Side-chain changes in a minibinder against a Pre-C2HC domain-containing protein

The target is a Pre-C2HC domain-containing protein from Entelegynae.

Target sequence, possibly one domain of the protein: MSNEAAANGSSSEGELDDLDCLNFPGDVDWSSTLVLRCDPKGAPYNMSDVVNALFHVVRRNEVFNLGPTFLNHAYTLSFKTTFAMENFVKFTRNPRFKGIKVKGQTCSLVRVPSKCVTVKVRNIPLEVDSVHIVSILKQYGTVVKTELIKSNFRGWFHVYTNERKFDLFLKSNVQVSDLPYGIEVKGLYGGVSVEERNPKCLECFYSGHKGDVCEYPGCILYKSK

Starting binder sequence: RSMSELKDLGFNAALRYHFYGEEYNADIVYDYLSDEIAGASDDDKAELYQAIEESVAEVKANA

Predicted complex (target, then binder):
């Protein structure tokens, strides 16, 4: 866990797991929202403790909302703009930043847990409008991008295949394993593969690539070499 | 709360002013934190101010 760019408090491995209890519906825009997670050992943290800890750290005129969560050690901090949030994240990632302490306990700022996955749908002819596939995928999350896939064959690079990609923000209570392996659209059966679901990197344990090509810009974090 | 925590807040404040490109010096940063120690002894206030001066100098030198 020691790494140069994020010698952050290597929070216990369970830190993100306890945040999984929080419900962040996939059809809501969380792009300007952070979770302040404080050490559970110091719980409960009341609002006045959190407000006092953040008073001199965050630019308060950029904050839209500061609110409690169901967890007595976690609060949501949302910004008026995604730009303001990204700047604040960049600031807190400075290696010289002394961190945030609430009641003397170390706290971390994490993005709202987001399960953004790429779903490929095969064998549904392109004559079937993608909207019918999106309609089915909506039960699992929010489709934010649809892409038609072109052939890799020499001389045919501009020719579309029957394969489509969908970028999907999963609902907070939906796991990658809940996604179907097949769908039926207008009586036609299509195969569904999920990039994150099929291969997992056995070297870094992130999903979305194979272990033998562990050079993900996000898989090989700042420490894979 | 503790002096150590106040000194960390002072450093973080100086770093924040610098990061956002705002004008700052030790007086500005101290004034920003003065409510946190309003009831503290004169010795504690002086200790915090000195730590803030060092923090501002360090932030400007390393940024």
């Amino acid at each position: 866990m020691s790494n140069e760019a994020a010698a952050n408090g290597s929070s216990s491995e369970g830190e993100l797991d306890d945040l999984d209890c929080l419900n962040f519906p996939g059809d809501v825009d969380w792009s300007s929202t952070l979770v302040l997670r404080c050490d559970p050992k110091g719980a409960p943290y009341n609002m006045s403790d959190v407000v006092n800890a953040l008073f001199h750290v965050v630019r308060r005129n950029e904050v839209f909302n500061l609110g409690p969560t169901f967890l007595n050690h976690a609060y949501t901090l949302s910004f008026k703009t995604t730009f303001a949030m990204e700047n604040f994240v960049k600031f807190t990632r400075n290696p010289r930043f002394k961190g945030i302490k609430v009641k003397g306990q170390t706290c971390s700022l994490v993005r709202v847990p987001s399960k953004c996955v790429t779903v490929k749908v095969r064998n549904i002819p392109l004559e079937v409008d993608s909207v019918h596939i999106v309609s089915i995928l909506k039960q699992y999350g929010t489709v934010v991008k649809t892409e038609l896939i072109k052939s890799n064959f020499r001389g045919w690079f501009h020719v579309y295949t029957n394969e489509r990609k969908f970028d999907l923000f999963l609902k907070s209570n939906v796991q990658v394993s809940d996604l179907p392996y097949g769908i039926e659209v207008k009586g036609l059966y299509g195969g569904v593969s999920v990039e994150e679901r099929n291969p997992k990197c056995l070297e870094c344990f992130y999903s979305g690539h194979k272990g033998d090509v562990c050079e993900y810009p996000g898989c090989i974090l700042y420490k894979s070499k | 709360r503790s002096m150590s925590e106040l000194k960390d807040l002072g450093f973080n404040a100086a770093l924040r002013y610098h990061f956002y490109g705002e004008e700052y010096n030790a007086d500005i940063v101290y004034d920003y934190l003065s409510d946190e120690i309003a009831g503290a002894s004169d010795d504690d206030k002086a200790e915090l101010y000195q730590a803030i001066e060092e923090s501002v100098a360090e932030v400007k030198a390393n940024a």

All structures and outcomes here are computed predictions, and none has been tested by experiment.

1. The starting binder is the first template, meaning the best design so far, on which each mutation is made and against which it is judged. With R16→E, predicted binding is greatly reduced. R16, on the binder's first helix, hydrogen-bonds to the backbone of target V58 and lies against target R59 and F91. The glutamate variant cannot be placed reliably on the target, so any explanation must come from the old contacts. Glutamate is shorter than arginine and cannot donate a side-chain hydrogen bond, which probably costs it both the reach and the backbone interaction. The template keeps R16.

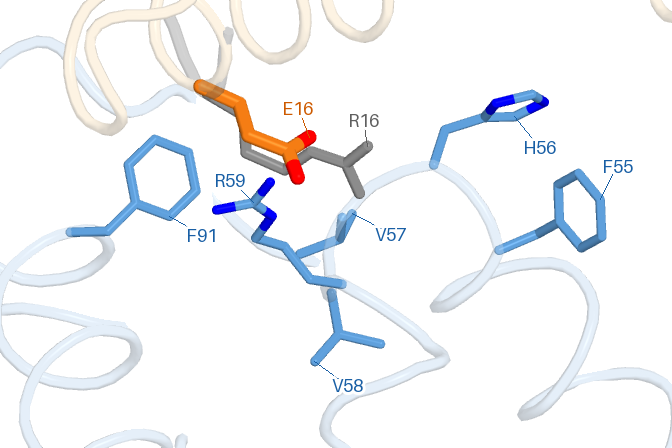
Binder R16→E, with the old side chain in gray, the new one in orange, and target residues including V58, R59 and F91 in blue. Only one of the repeated predictions is pictured each time, with dashes for its possible hydrogen bonds; the text goes by what most predictions agree on, which may be fewer bonds.

2. The mutation L15→Q gives a far poorer predicted binder. L15, also on the first helix, nestles among target F91, N94, R96 and F97, whereas no dependable complex emerges with glutamine. The two aromatic rings make this a largely nonpolar site. An amide placed here would have to shed water, probably without finding enough hydrogen bonds in return. The leucine stays.

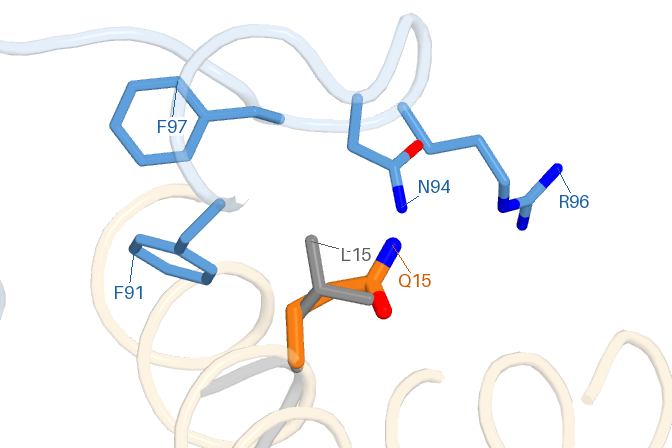
Binder L15→Q among target F91, N94, R96 and F97.

3. This step combines L15→E with L33→Y, and the pair is computed to be unfavorable. Binder E15 still touches target F91 and R96 and forms a salt bridge with the latter, but it loses target N94 and F97. On the second helix, Y33 rests against target H56 as the leucine does. Elsewhere, binder A13 and R16 gain contacts with H56, while binder E36 loses its own and F19 parts from target N87. The penalty is smaller than for L15→Q, perhaps because the salt bridge or the tyrosine offsets some lost packing, but the two mutations cannot be separated. Neither is kept.

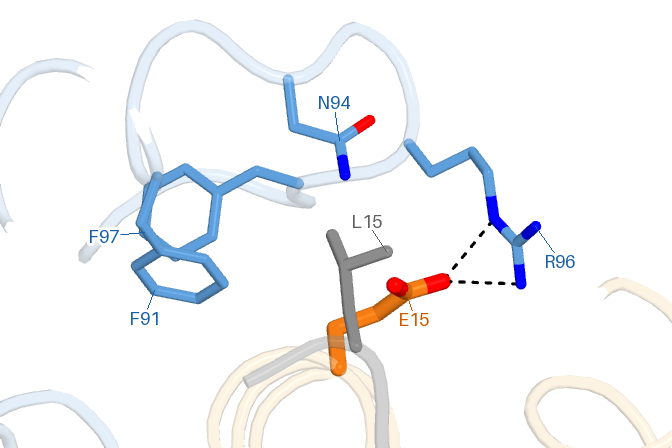
Binder L15→E with target F91, N94, R96 and F97.

4. Y20→A is predicted to impair binding severely. In the template, this first-helix tyrosine lies against R59 in a target loop; with alanine, the binder's position becomes uncertain. An aromatic ring offers a broad surface for an arginine to rest on, and a methyl group is presumably too small to replace it. Even a residue with one main partner can matter greatly, and Y20 is retained.

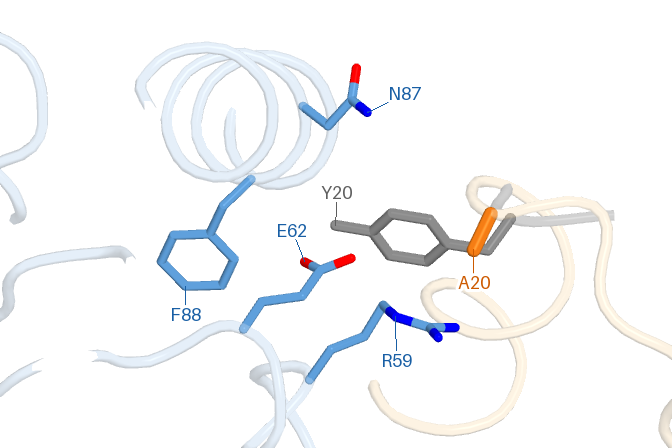
Binder Y20→A near target R59, E62, N87 and F88.

5. With L33→F alone, predicted binding is improved. Both side chains reach from the second helix to target H56, so the partner is the same, but a flat aromatic ring may fit the histidine better than a branched leucine does. The surroundings also adjust: binder R16 gains a hydrogen bond to the H56 backbone, leaves target R59 and comes close to the like charge of target R60, while binder E36 loses contact with H56. The gain therefore comes despite some apparent costs. F33 joins the template.

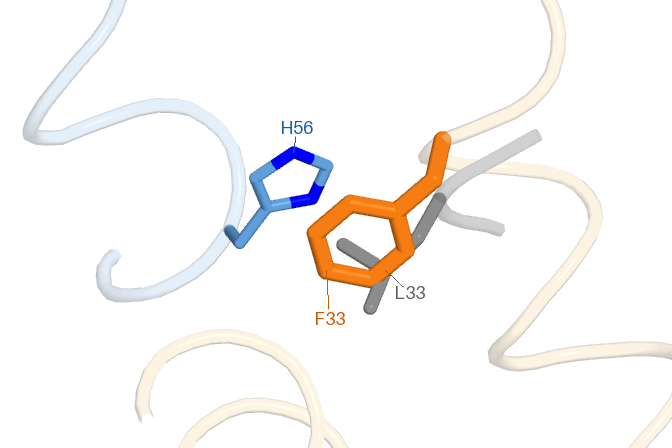
Binder L33→F beside target H56.

6. On the new template, Y20→R is computed to be strongly unfavorable. The tyrosine's partner is target R59, and the arginine variant has no trustworthy bound arrangement. Repulsion between the two positive side chains is plausible. However, neutral alanine also fares badly here, so loss of the ring is the simpler explanation for both. The mutation is dropped.

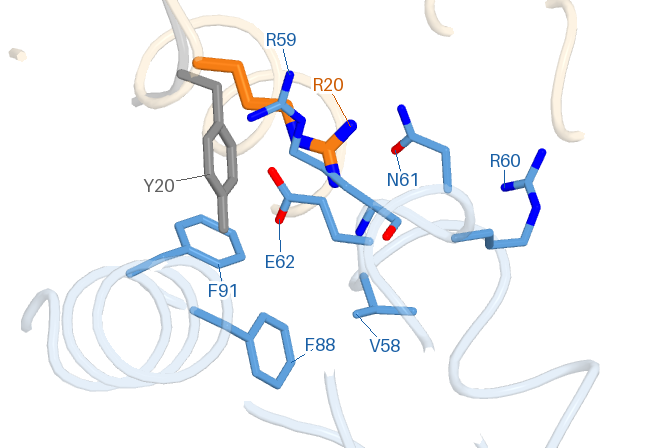
Binder Y20→R laid onto the template's pose, with target residues including R59, R60, E62 and F91.

7. L15→M reduces predicted binding. Methionine meets the same target residues as leucine, F91, N94, R96 and F97, so the contacts alone do not explain the loss. Its flexible, unbranched chain may fill the site less snugly. The penalty is milder than glutamine's on the earlier template, consistent with a site that prefers nonpolar groups but also distinguishes their shapes. L15 remains.

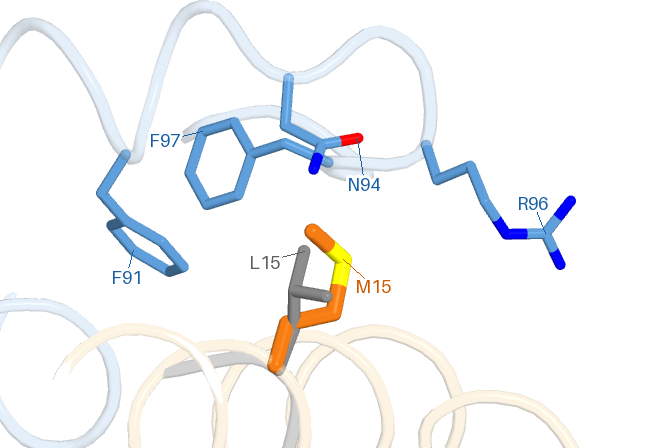
Binder L15→M surrounded by target F91, N94, R96 and F97.

8. The N12→E variant is a much poorer predicted binder. From the first helix, N12 sits against target F97 and K98 and hydrogen-bonds to the backbone of K98 and G99. With glutamate, the prediction does not settle on a reliable complex. An acid might look attractive beside a lysine, but the existing hydrogen bonds are to the main chain and depend on distance and direction. Glutamate is longer and lacks the amide's donor group, which probably spoils that fit. The template is left as it is.

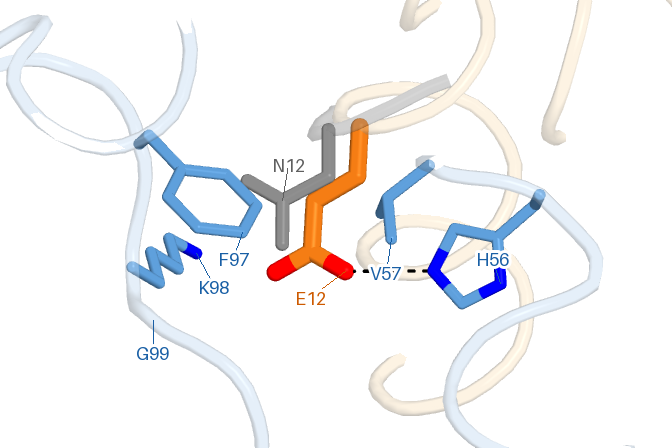
Binder N12→E with target H56, V57, F97, K98 and G99.

9. L9→A is predicted to improve binding. L9, on the first helix, only grazes target A53 and H56, whereas the smaller alanine sits against H56. Binder R16 regains its contact with target R59 and gives up its hydrogen bond to the H56 backbone, and binder R1 loses one to the backbone of target N52. A possible reading is that removing poorly used bulk lets the two helices settle together more comfortably. A9 is carried forward with F33.

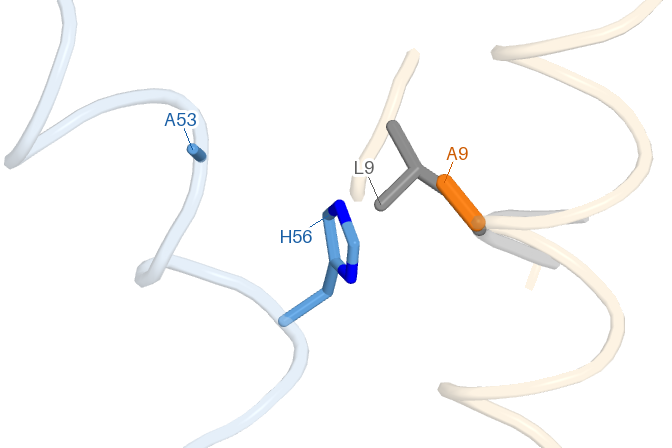
Binder L9→A next to target A53 and H56.

10. With N12→K, predicted binding is sharply reduced. No convincing placement is found for this variant, in contrast to the template, where N12 holds the backbone of target K98 and G99. Lysine can donate hydrogen bonds, but it is much longer and brings a positive charge toward K98. Since both charges do badly at this position, the size and geometry of the short amide probably matter most. N12 is kept.

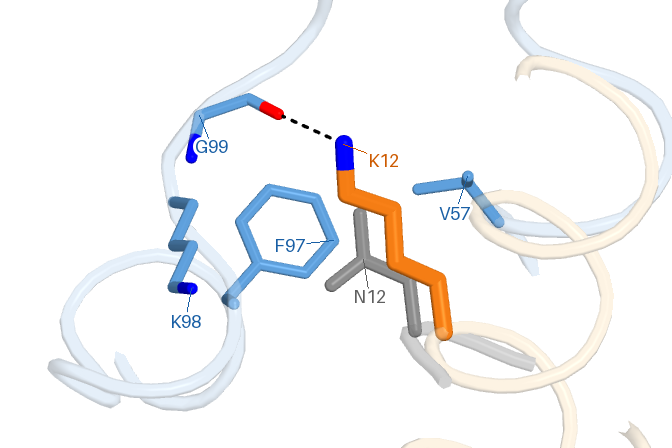
Binder N12→K with target V57, F97, K98 and G99.

11. Y32→F leaves predicted binding essentially unchanged. In the current template, Y32 on the second helix leans on target H56. Phenylalanine preserves that contact, also touches target F55, and makes a backbone hydrogen bond with H56. The tyrosine hydroxyl thus appears dispensable here, and the added contacts bring no clear benefit. The template retains Y32.

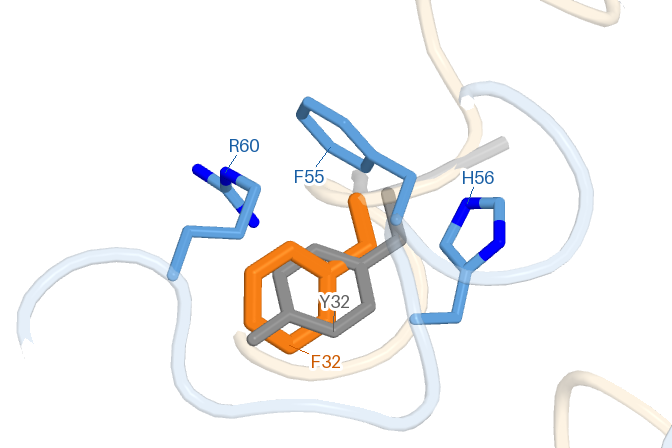
Binder Y32→F near target F55, H56 and R60.

12. The mutation A13→S is computed to be about neutral. Either side chain at this first-helix position makes only glancing contact with target H56. Nearby, binder Y32 shifts from target H56 to F55, and binder R16 moves off target R59. Position 13 seems to contribute little directly, which would explain why an added hydroxyl is tolerated. Serine is not adopted.

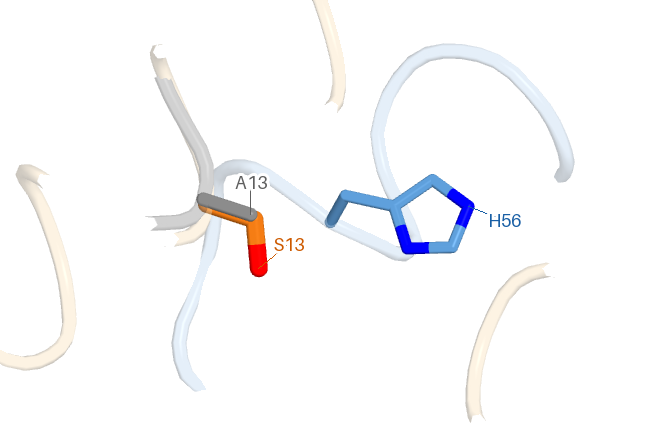
Binder A13→S beside target H56.

13. R1→H and Y20→S, made together, give a far poorer predicted binder. In the template, R1 at the binder's N-terminus hydrogen-bonds to target H56, and Y20 supports target R59. How the double mutant would sit on the target is unclear. Loss of the tyrosine ring is the likelier cause, given the alanine and arginine results, but this step cannot exclude a contribution from R1→H. Both mutations are discarded.

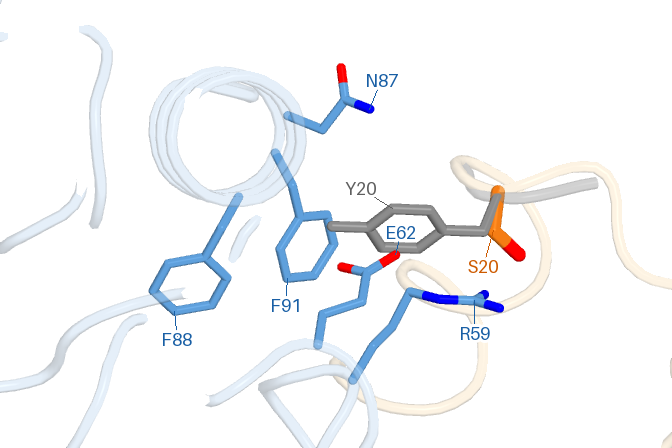
Binder Y20→S with target R59, E62, N87, F88 and F91.

14. Predicted binding is about the same after N62→D. N62, near the end of the binder's third helix, touches target R96; aspartate keeps that contact and adds a salt bridge. A charge pair often yields little net benefit, because both groups already interact well with water, and that may be the case here. The template keeps N62.

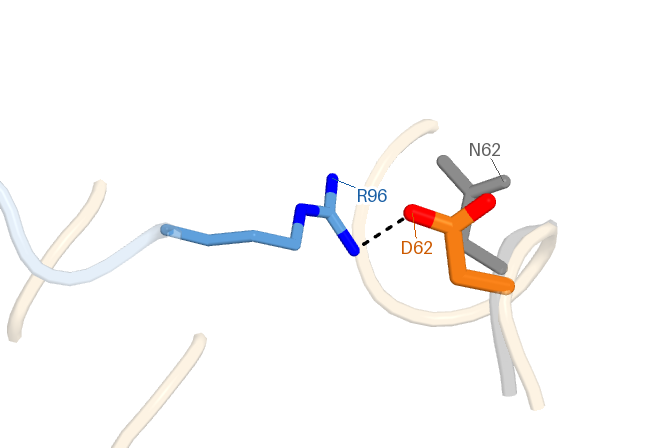
Binder N62→D beside target R96.

15. The combination of Y32→E and E58→D is computed to be favorable. On the second helix, E32 replaces the tyrosine's packing against target H56 with a hydrogen bond. On the third, D58 forms a salt bridge with target R96 in place of E58's backbone hydrogen bond. Binder E36 regains its hydrogen bond to H56, while binder R16 switches from the backbone of target V58 to that of H56 and leaves R59. Better polar pairing around H56, R96 or both could account for the gain, but neither mutation is tested alone. Both enter the template.

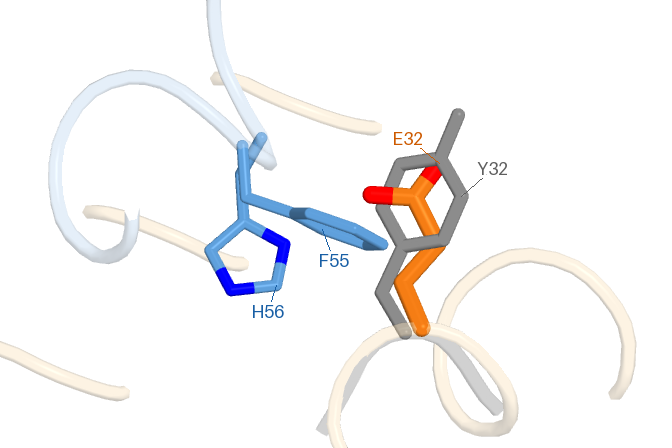
Binder Y32→E with target F55 and H56.

The best design overall carries L9→A, Y32→E, L33→F and E58→D. It is a far better predicted binder than the start, and its interface is modelled with confidence.

Final binder sequence: RSMSELKDAGFNAALRYHFYGEEYNADIVYDEFSDEIAGASDDDKAELYQAIEESVADVKANA

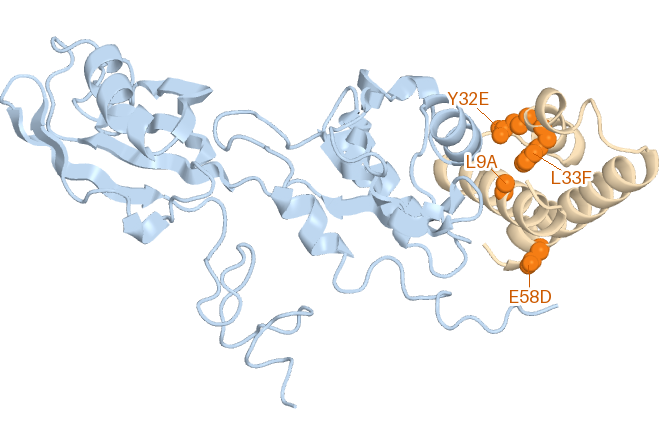
The whole final complex, with the target in pale blue, the binder in pale orange, and side chains that differ from the start as orange spheres.

For this target, the predictions favor a binder whose first helix carries the interface through positions 12, 15, 16 and 20. They favor a short amide at 12 for the backbone of target K98 and G99, leucine at 15 against target F91 and F97, arginine at 16 to reach the target backbone around H56 to V58, and a tyrosine ring at 20 against target R59. In the final model, binder D8, F11 and F19 add packing and E22 pairs with R59, although none of these is varied.

Around target H56, the predictions favor a small side chain at binder position 9 and phenylalanine at 33. Glutamate at 32, bonding to H56, is favored in combination with aspartate at 58, facing target R96. Serine at 13 and aspartate at 62 make little computed difference.

The changes to avoid are long charged residues at binder position 12, polar or more flexible replacements for L15, charge reversal at 16, and removal of the ring at 20. Although the target site is rich in lysine and arginine, the predictions do not reward an acid that displaces the first helix's nonpolar packing or its hydrogen bonds to the target backbone.